Biochemist: Which surface of the target, a bacterial ChrR-like cupin domain-containing protein, does this 90-residue minibinder cover?

The target sequence is MTVMNVLEKTLRTSFGEIENVNSNLLDWQEVDGQPGNYIKVLTVDEKRHRVDFLFRQDPHKEFAKHNHRCTAVALTLEGLWGYREGDEMHFPGTFSYEPPGSAHTPYSSEQGMTVYASFQGTGPEMLDILDEDDNVVDTLTLDFFKQYYQP

The starting binder is MKEKLEEAKKILEKVLEAIGDKDADARKEAKSILKKIDELMERGGNREGVETVLKIAAQFIKVNAEKIKDEKEKKKWEEYLRKLEEIRRR

Predicted complex (target, then binder):
Amino acid sequence: MTVMNVLEKTLRTSFGEIENVNSNLLDWQEVDGQPGNYIKVLTVDEKRHRVDFLFRQDPHKEFAKHNHRCTAVALTLEGLWGYREGDEMHFPGTFSYEPPGSAHTPYSSEQGMTVYASFQGTGPEMLDILDEDDNVVDTLTLDFFKQYYQP
Amino acid sequence: MKEKLEEAKKILEKVLEAIGDKDADARKEAKSILKKIDELMERGGNREGVETVLKIAAQFIKVNAEKIKDEKEKKKWEEYLRKLEEIRRR
């Protein structure tokens, strides 16, 4: 047993308030109500109203139109995806900044997509799910993401 | 790097022509890849940027070729893929 083998098999370690997680040991979990959309919750910081996660869409999938109640960012790791409302598609290496008030509908190409995402709010509300008439039909909070946390 | 991008662009232009108006999503994807290639050629893309766009282009052709029913047309797309993979390996 080498040090490298032990670290590869350790899901989480910590040093004070510093946390490390090996995302390769997390399972992708399908997001309730969003077929073909998956997350791996990396960290949840309730005090600072923050969640960091990996997000994946199977080919030709959408996540419901939503408006963030937090500042959201994403770094594209794999695949090709875009917003239904926009004309550009995002390649690996693309960093996306999604401030509150910018409603959007993420969708994946034939190649699917994987991003690292971070939500940083001033409160626990992360995003409002919108219907076709832009009415709020649900609000996803930090607690919604905590249900996917794997200790 | 610019020479690889120019060759890849020619392949993608033929792919875009073959798609025509028959598949709006594929057409949008092909145009996005071509636009990125043009940006990298103009700006002088680094090795990682060039490799990324060429990988995305190859995967795009591969996935769409798998959907093609007509064997003669599918073989054309497989030849486009082969040429693009050869560019990537240089």
């Amino acid at each position: 047993m080498t040090v490298m083998n032990v670290l590869e098999k350790t899901l989480r370690t910590s040093f004070g308030e510093i946390e490390n997680v090996n995302s390769n040991l997390l399972d992708w979990q399908e997001v309730d109500g969003q077929p073909g959309n998956y997350i791996k919750v990396l960290t949840v910081d309730e005090k600072r109203h923050r969640v960091d996660f990996l997000f994946r869409q199977d080919p030709h999938k959408e996540f419901a139109k939503h408006n963030h109640r937090c500042t959201a960012v994403a770094l594209t790791l794999e695949g090709l995806w875009g917003y239904r409302e926009g004309d550009e598609m995002h390649f690996p290496g693309t960093f996306s900044y999604e401030p509150p008030g910018s409603a959007h509908t993420p969708y994946s190409s034939e190649q699917g997509m994987t991003v690292y995402a971070s939500f940083q709010g001033t409160g626990p509300e992360m995003l409002d799910i919108l219907d076709e008439d832009d009415n709020v039909v649900d609000t996803l909070t930090l607690d919604f993401f905590k249900q996917y946390y794997q200790p | 790097m610019k020479e690889k991008l120019e060759e890849a662009k020619k392949i993608l232009e033929k792919v875009l022509e073959a798609i025509g108006d028959k598949d709006a999503d594929a057409r949008k994807e092909a145009k996005s890849i071509l636009k990125k290639i043009d940006e990298l050629m103009e700006r002088g893309g680094n090795r990682e940027g060039v490799e990324t766009v060429l990988k995305i282009a190859a995967q795009f052709i591969k996935v769409n070729a798998e959907k093609i029913k007509d064997e003669k047309e599918k073989k054309k797309w497989e030849e486009y893929l082969r040429k693009l993979e050869e560019i990537r390996r240089r």

Structural biologist: A patch made mostly of loops. The target's M89, F91 and P92 offer a nonpolar surface, flanked by its acidic D87, E88 and E110, and the binder lays helices 2 and 3 across them. All the structures and binding effects here come from computation, not measurement.

Biochemist: Rank binder edit I56S against the starting design. Which binds more strongly?

Structural biologist: The start is predicted to, so it remains the working design. I56, on helix 3, nestles against the target's G79, F91, P92 and Q111, and makes a backbone hydrogen bond to Q111. With serine, no reliable binding arrangement emerges, probably because a small polar side chain covers that nonpolar surface poorly.

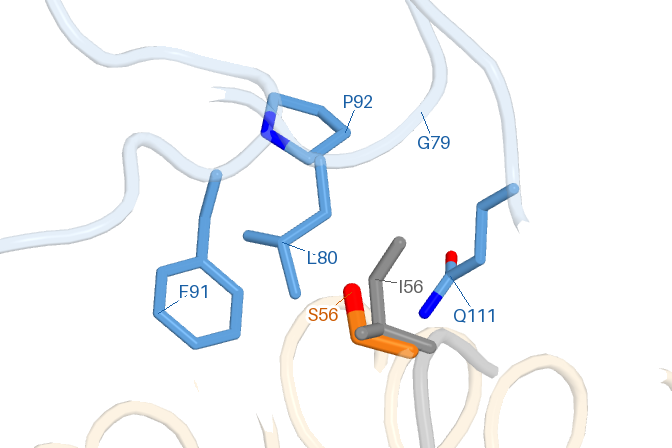
The I56S site, with the old side chain in gray, the new one in orange, and target residues including F91, P92 and Q111 in blue. In every panel, a dashed line is a polar contact in that particular model; the description keeps to bonds found in a majority of the models.

Biochemist: Tell me what E29K does to affinity.

Structural biologist: It lowers predicted affinity sharply. E29, on helix 2, rests against the target's M89 and S109, whereas the lysine variant cannot be placed with confidence. The target's acidic residues might seem to invite a positive charge, but apparently not here.

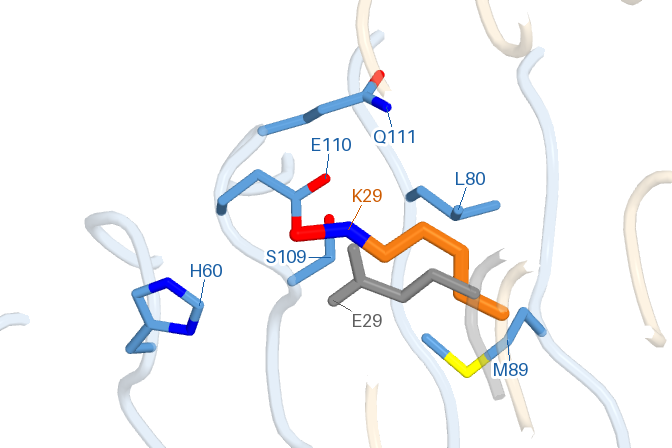
E29K beside target residues including M89, S109 and E110.

Biochemist: Is binding diminished in the I87E variant?

Structural biologist: No, predicted binding is about the same, and the edit is not kept. Binder position 87 is on helix 4, where neither isoleucine nor glutamate makes lasting contact with the target.

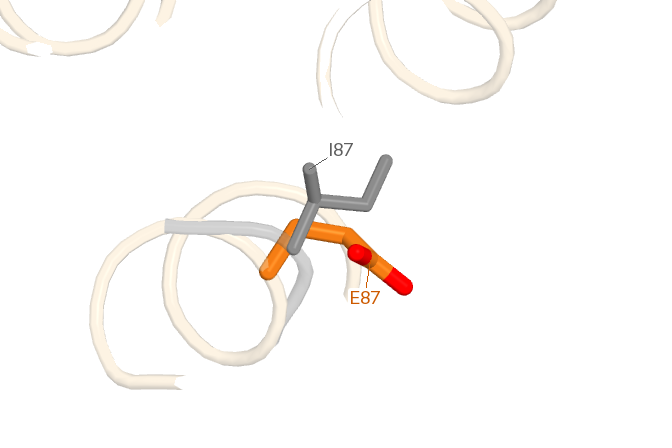
I87E, with no target residue near enough to draw.

Biochemist: Which binds more strongly, S32Y or the working design?

Structural biologist: The working design, by prediction. The small S32 on helix 2 lies against the target's M89, and with tyrosine the modelled complex becomes uncertain. I infer that there is too little room for an aromatic ring.

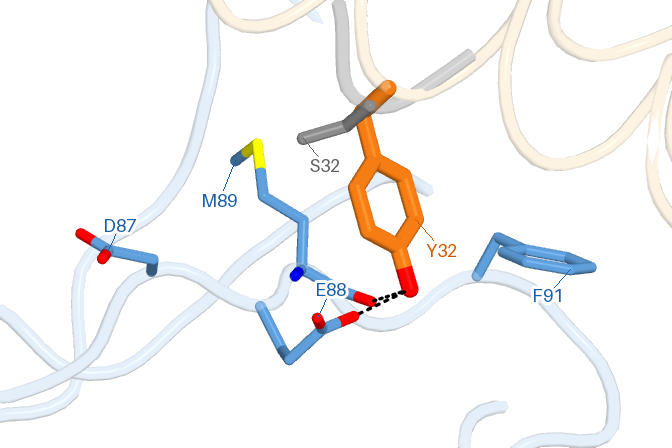
S32Y with target residues D87, E88, M89 and F91.

Biochemist: What does I56E do to affinity?

Structural biologist: Computed affinity drops a long way, and no dependable fit is found. Glutamate would put a charge where isoleucine covers the target's F91 and P92. Burying an unpartnered charge is costly, which may be why it fares even worse than serine.

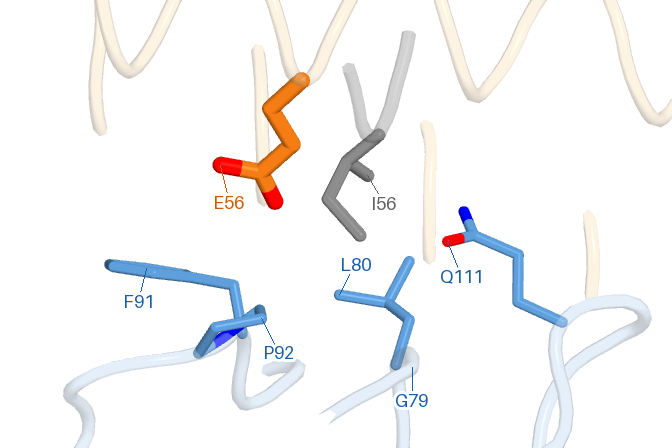
I56E among target residues including F91, P92 and Q111.

Biochemist: Is binding diminished with E29R+Q59S+V63K?

Structural biologist: Yes, greatly, in the prediction. In the working design, E29 meets the target's M89 and S109, while Q59 and V63 on helix 3 meet its Q111 and E110, respectively. The variant has no trustworthy placement. Arginine at 29 echoes the charge reversal of E29K, making it a suspect, but the three edits cannot be separated.

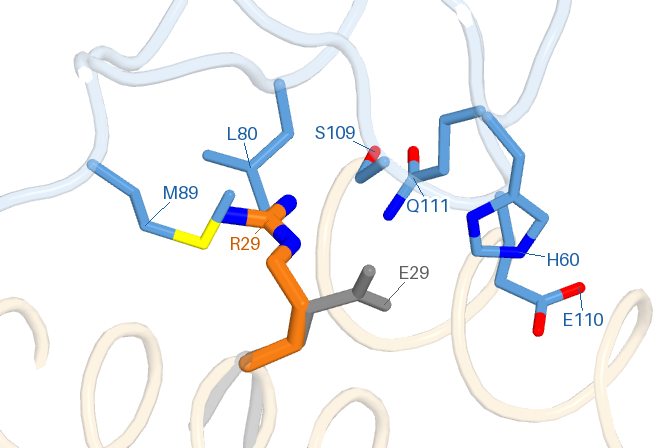
E29R, with the variant laid onto the earlier design's pose, near target residues including M89, S109 and E110.

Biochemist: How does V53Y rank against the working design?

Structural biologist: The working design is predicted to bind far more strongly. V53, on helix 3, only grazes the target's F91, and the tyrosine variant has no convincing bound arrangement. The larger ring may crowd the interface or disturb the binder's own helices.

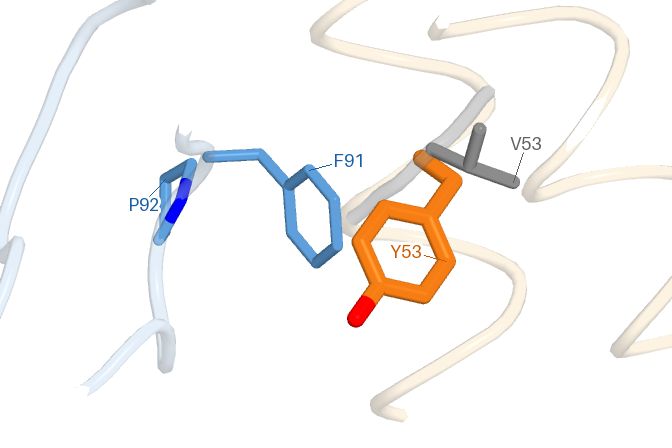
V53Y next to target residues F91 and P92.

Biochemist: Tell me the effect of V63G on affinity.

Structural biologist: It raises predicted affinity, and this variant becomes the working design. Valine leans on the target's E110, which glycine scarcely reaches. Elsewhere, binder K28 gains contact with target M89, and binder K67 gains a hydrogen bond to target H60. Glycine usually costs helix stability, but removing the side chain may let the binder settle differently.

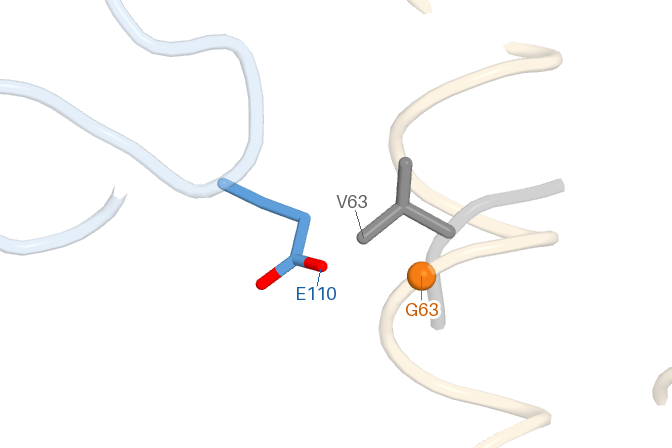
V63G beside target residue E110.

Biochemist: Is binding diminished in I56V+Q59K+K72E?

Structural biologist: No, it is predicted to be enhanced, and all three edits carry forward. V56 keeps isoleucine's contacts with the target's F91 and P92 and the backbone hydrogen bond to Q111, and adds contact with L80. K59 lies against target Q111, where glutamine only brushed E110 and Q111. Position 72, on helix 4, stays off the interface, and the bond from binder K67 to target H60 disappears.

Unlike serine or glutamate, valine keeps 56 nonpolar, which plausibly suits this patch, though no single edit can take the credit.

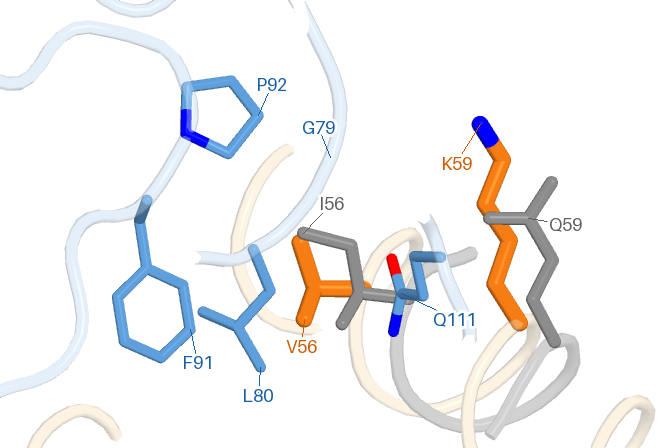
I56V+Q59K with target residues including L80, F91, P92 and Q111.

Biochemist: Rank S32A+G63N+E72K against the working design.

Structural biologist: Their predicted binding looks equivalent, so the working design stays. Alanine at 32 touches the target's M89 as serine does, N63 makes fuller contact with its E110, and 72 still has no steady partner. Binder E29 gains a hydrogen bond to target Q111 but leaves S109. Also lost are binder D25's salt bridge to target R84 and binder K28's hydrogen bond to the target's G86 backbone. The gains and losses may roughly cancel.

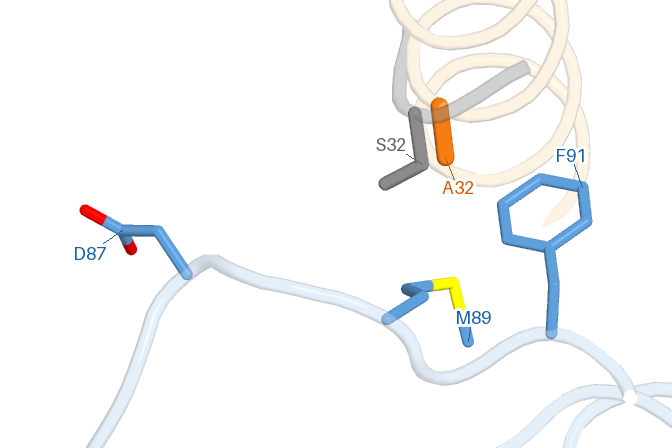
S32A with target residues D87, M89 and F91.

Biochemist: What happens to affinity with D25E+F60R?

Structural biologist: It is predicted to fall. On helix 2, D25 forms a salt bridge with the target's R84, while the longer glutamate hydrogen-bonds to its H60 instead. On helix 3, the binder's F60 skims target Q111, and arginine only skims E110 and Q111. Binder E29 gains a hydrogen bond to the target's E110 backbone, but binder V56 loses target L80. Giving up the salt bridge and that nonpolar contact could explain the drop, though neither edit is tested alone.

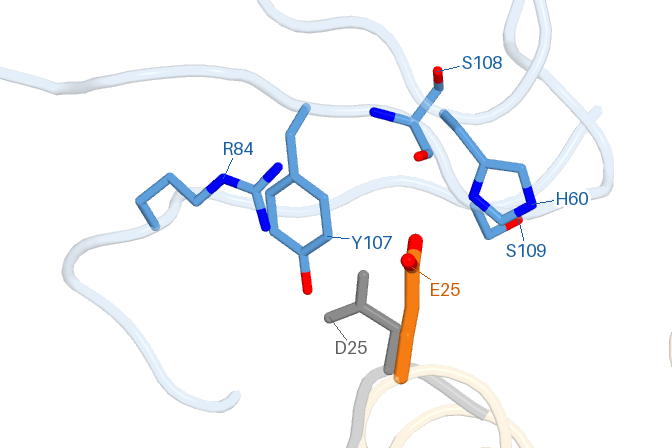
D25E near target residues including H60, R84 and Y107.

Biochemist: Does I61L diminish binding?

Structural biologist: No, modelled binding improves, and the edit joins the working design. Neither side chain at this helix 3 position holds a contact with the target, and binder V56 even loses its contact with target P92. The contacts don't explain the gain.

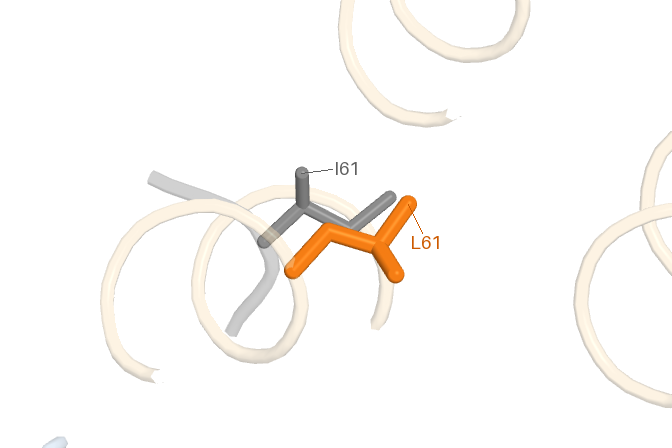
I61L, with no target residue close enough to show.

Biochemist: Between S32W and the working design, which binds more strongly?

Structural biologist: The working design, by a wide predicted margin. Its S32 both touches the target's M89 and hydrogen-bonds to that residue's backbone, whereas tryptophan leaves the binder without a credible placement. Since tyrosine also hurts and alanine is tolerated alongside other edits, size probably matters more than the hydroxyl.

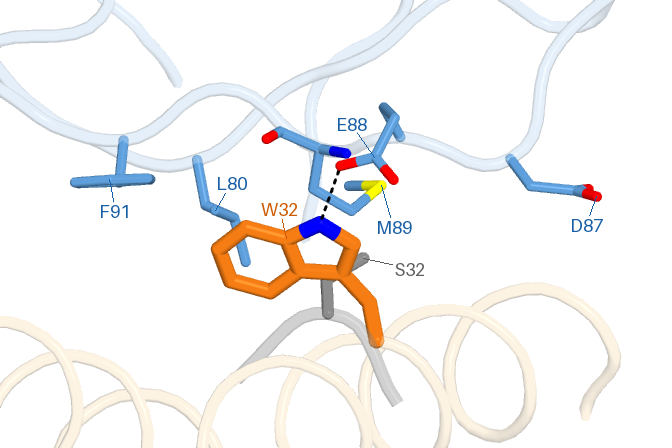
S32W among target residues including E88, M89 and F91.

Biochemist: Tell me what K55D+K59Q does to affinity.

Structural biologist: It lowers computed affinity steeply. On helix 3, position 55 has no lasting target contact either way, and glutamine at 59 meets the target's Q111 as lysine does. Binder K67 even gains a salt bridge to target E110, so the contacts don't account for the loss. One possibility is that removing two positive charges and adding a negative one on this helix is unfavorable near an acidic surface.

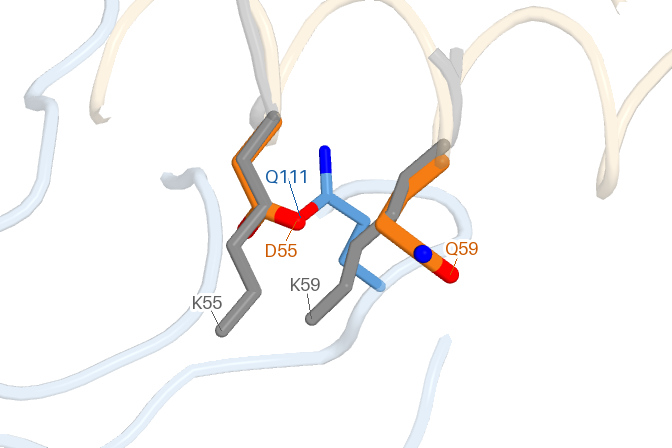
K55D+K59Q with target residue Q111.

Biochemist: Is binding diminished in the L12M+E39Q variant?

Structural biologist: No, it is expected to be stronger, and both edits are kept. Position 12 on helix 1 and position 39 on helix 2 make no persistent target contact before or after. Altered internal packing or one less negative charge might help, but the contacts offer no explanation.

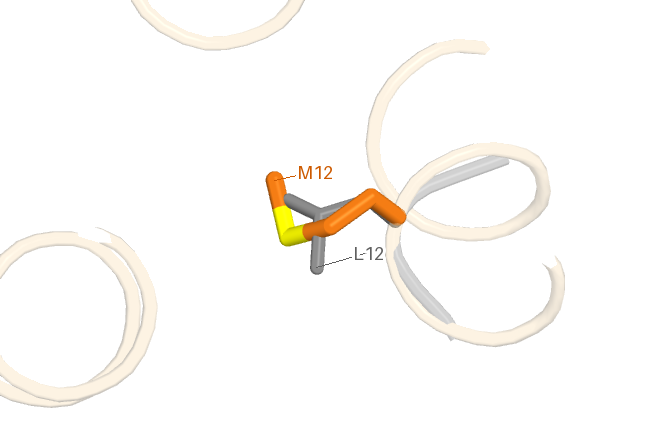
L12M, with no target residue within drawing range.

Biochemist: Which design is best overall?

Structural biologist: The one carrying L12M+E39Q+I56V+Q59K+I61L+V63G+K72E. It is predicted to bind far better than the start, and its interface is modelled with confidence.

Its sequence is MKEKLEEAKKIMEKVLEAIGDKDADARKEAKSILKKIDQLMERGGNREGVETVLKVAAKFLKGNAEKIKDEEEKKKWEEYLRKLEEIRRR

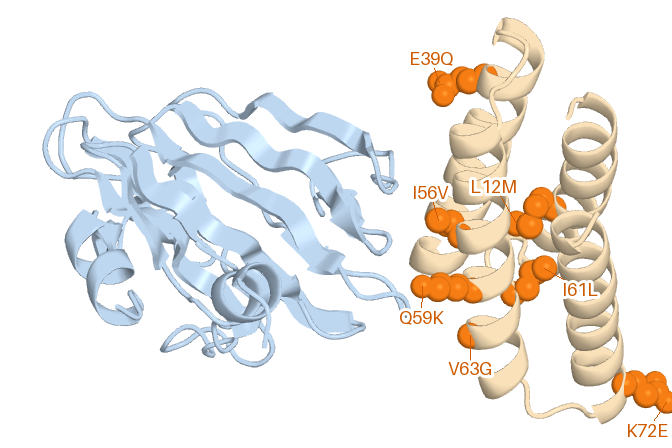
The whole final complex, with the target in pale blue, the binder in pale orange, and side chains that differ from the start as orange spheres.

Biochemist: So what does this target want from a binder?

Structural biologist: The predictions favor a close fit over the target's L80, M89, F91 and P92. That means a nonpolar side chain such as valine at binder position 56, a small one at 32, and glutamate at 29. The binder's I33 and K36 also cover target F91, and its T52 covers P92.

Around that center, the best model pairs binder D25 with target R84 and binder K35 with target E88 in salt bridges. Binder K28 hydrogen-bonds to the target's Y107 and the backbone of its Y83 and G86, while binder K59 rests against target Q111. Glycine at binder position 63 and leucine at 61 are favored too, despite little or no direct contact.

The predictions argue against serine or glutamate at 56, a positive charge at 29, and bulky aromatic rings at 32 or 53. They also disfavor D25E+F60R and K55D+K59Q, though that evidence applies only to the pairs.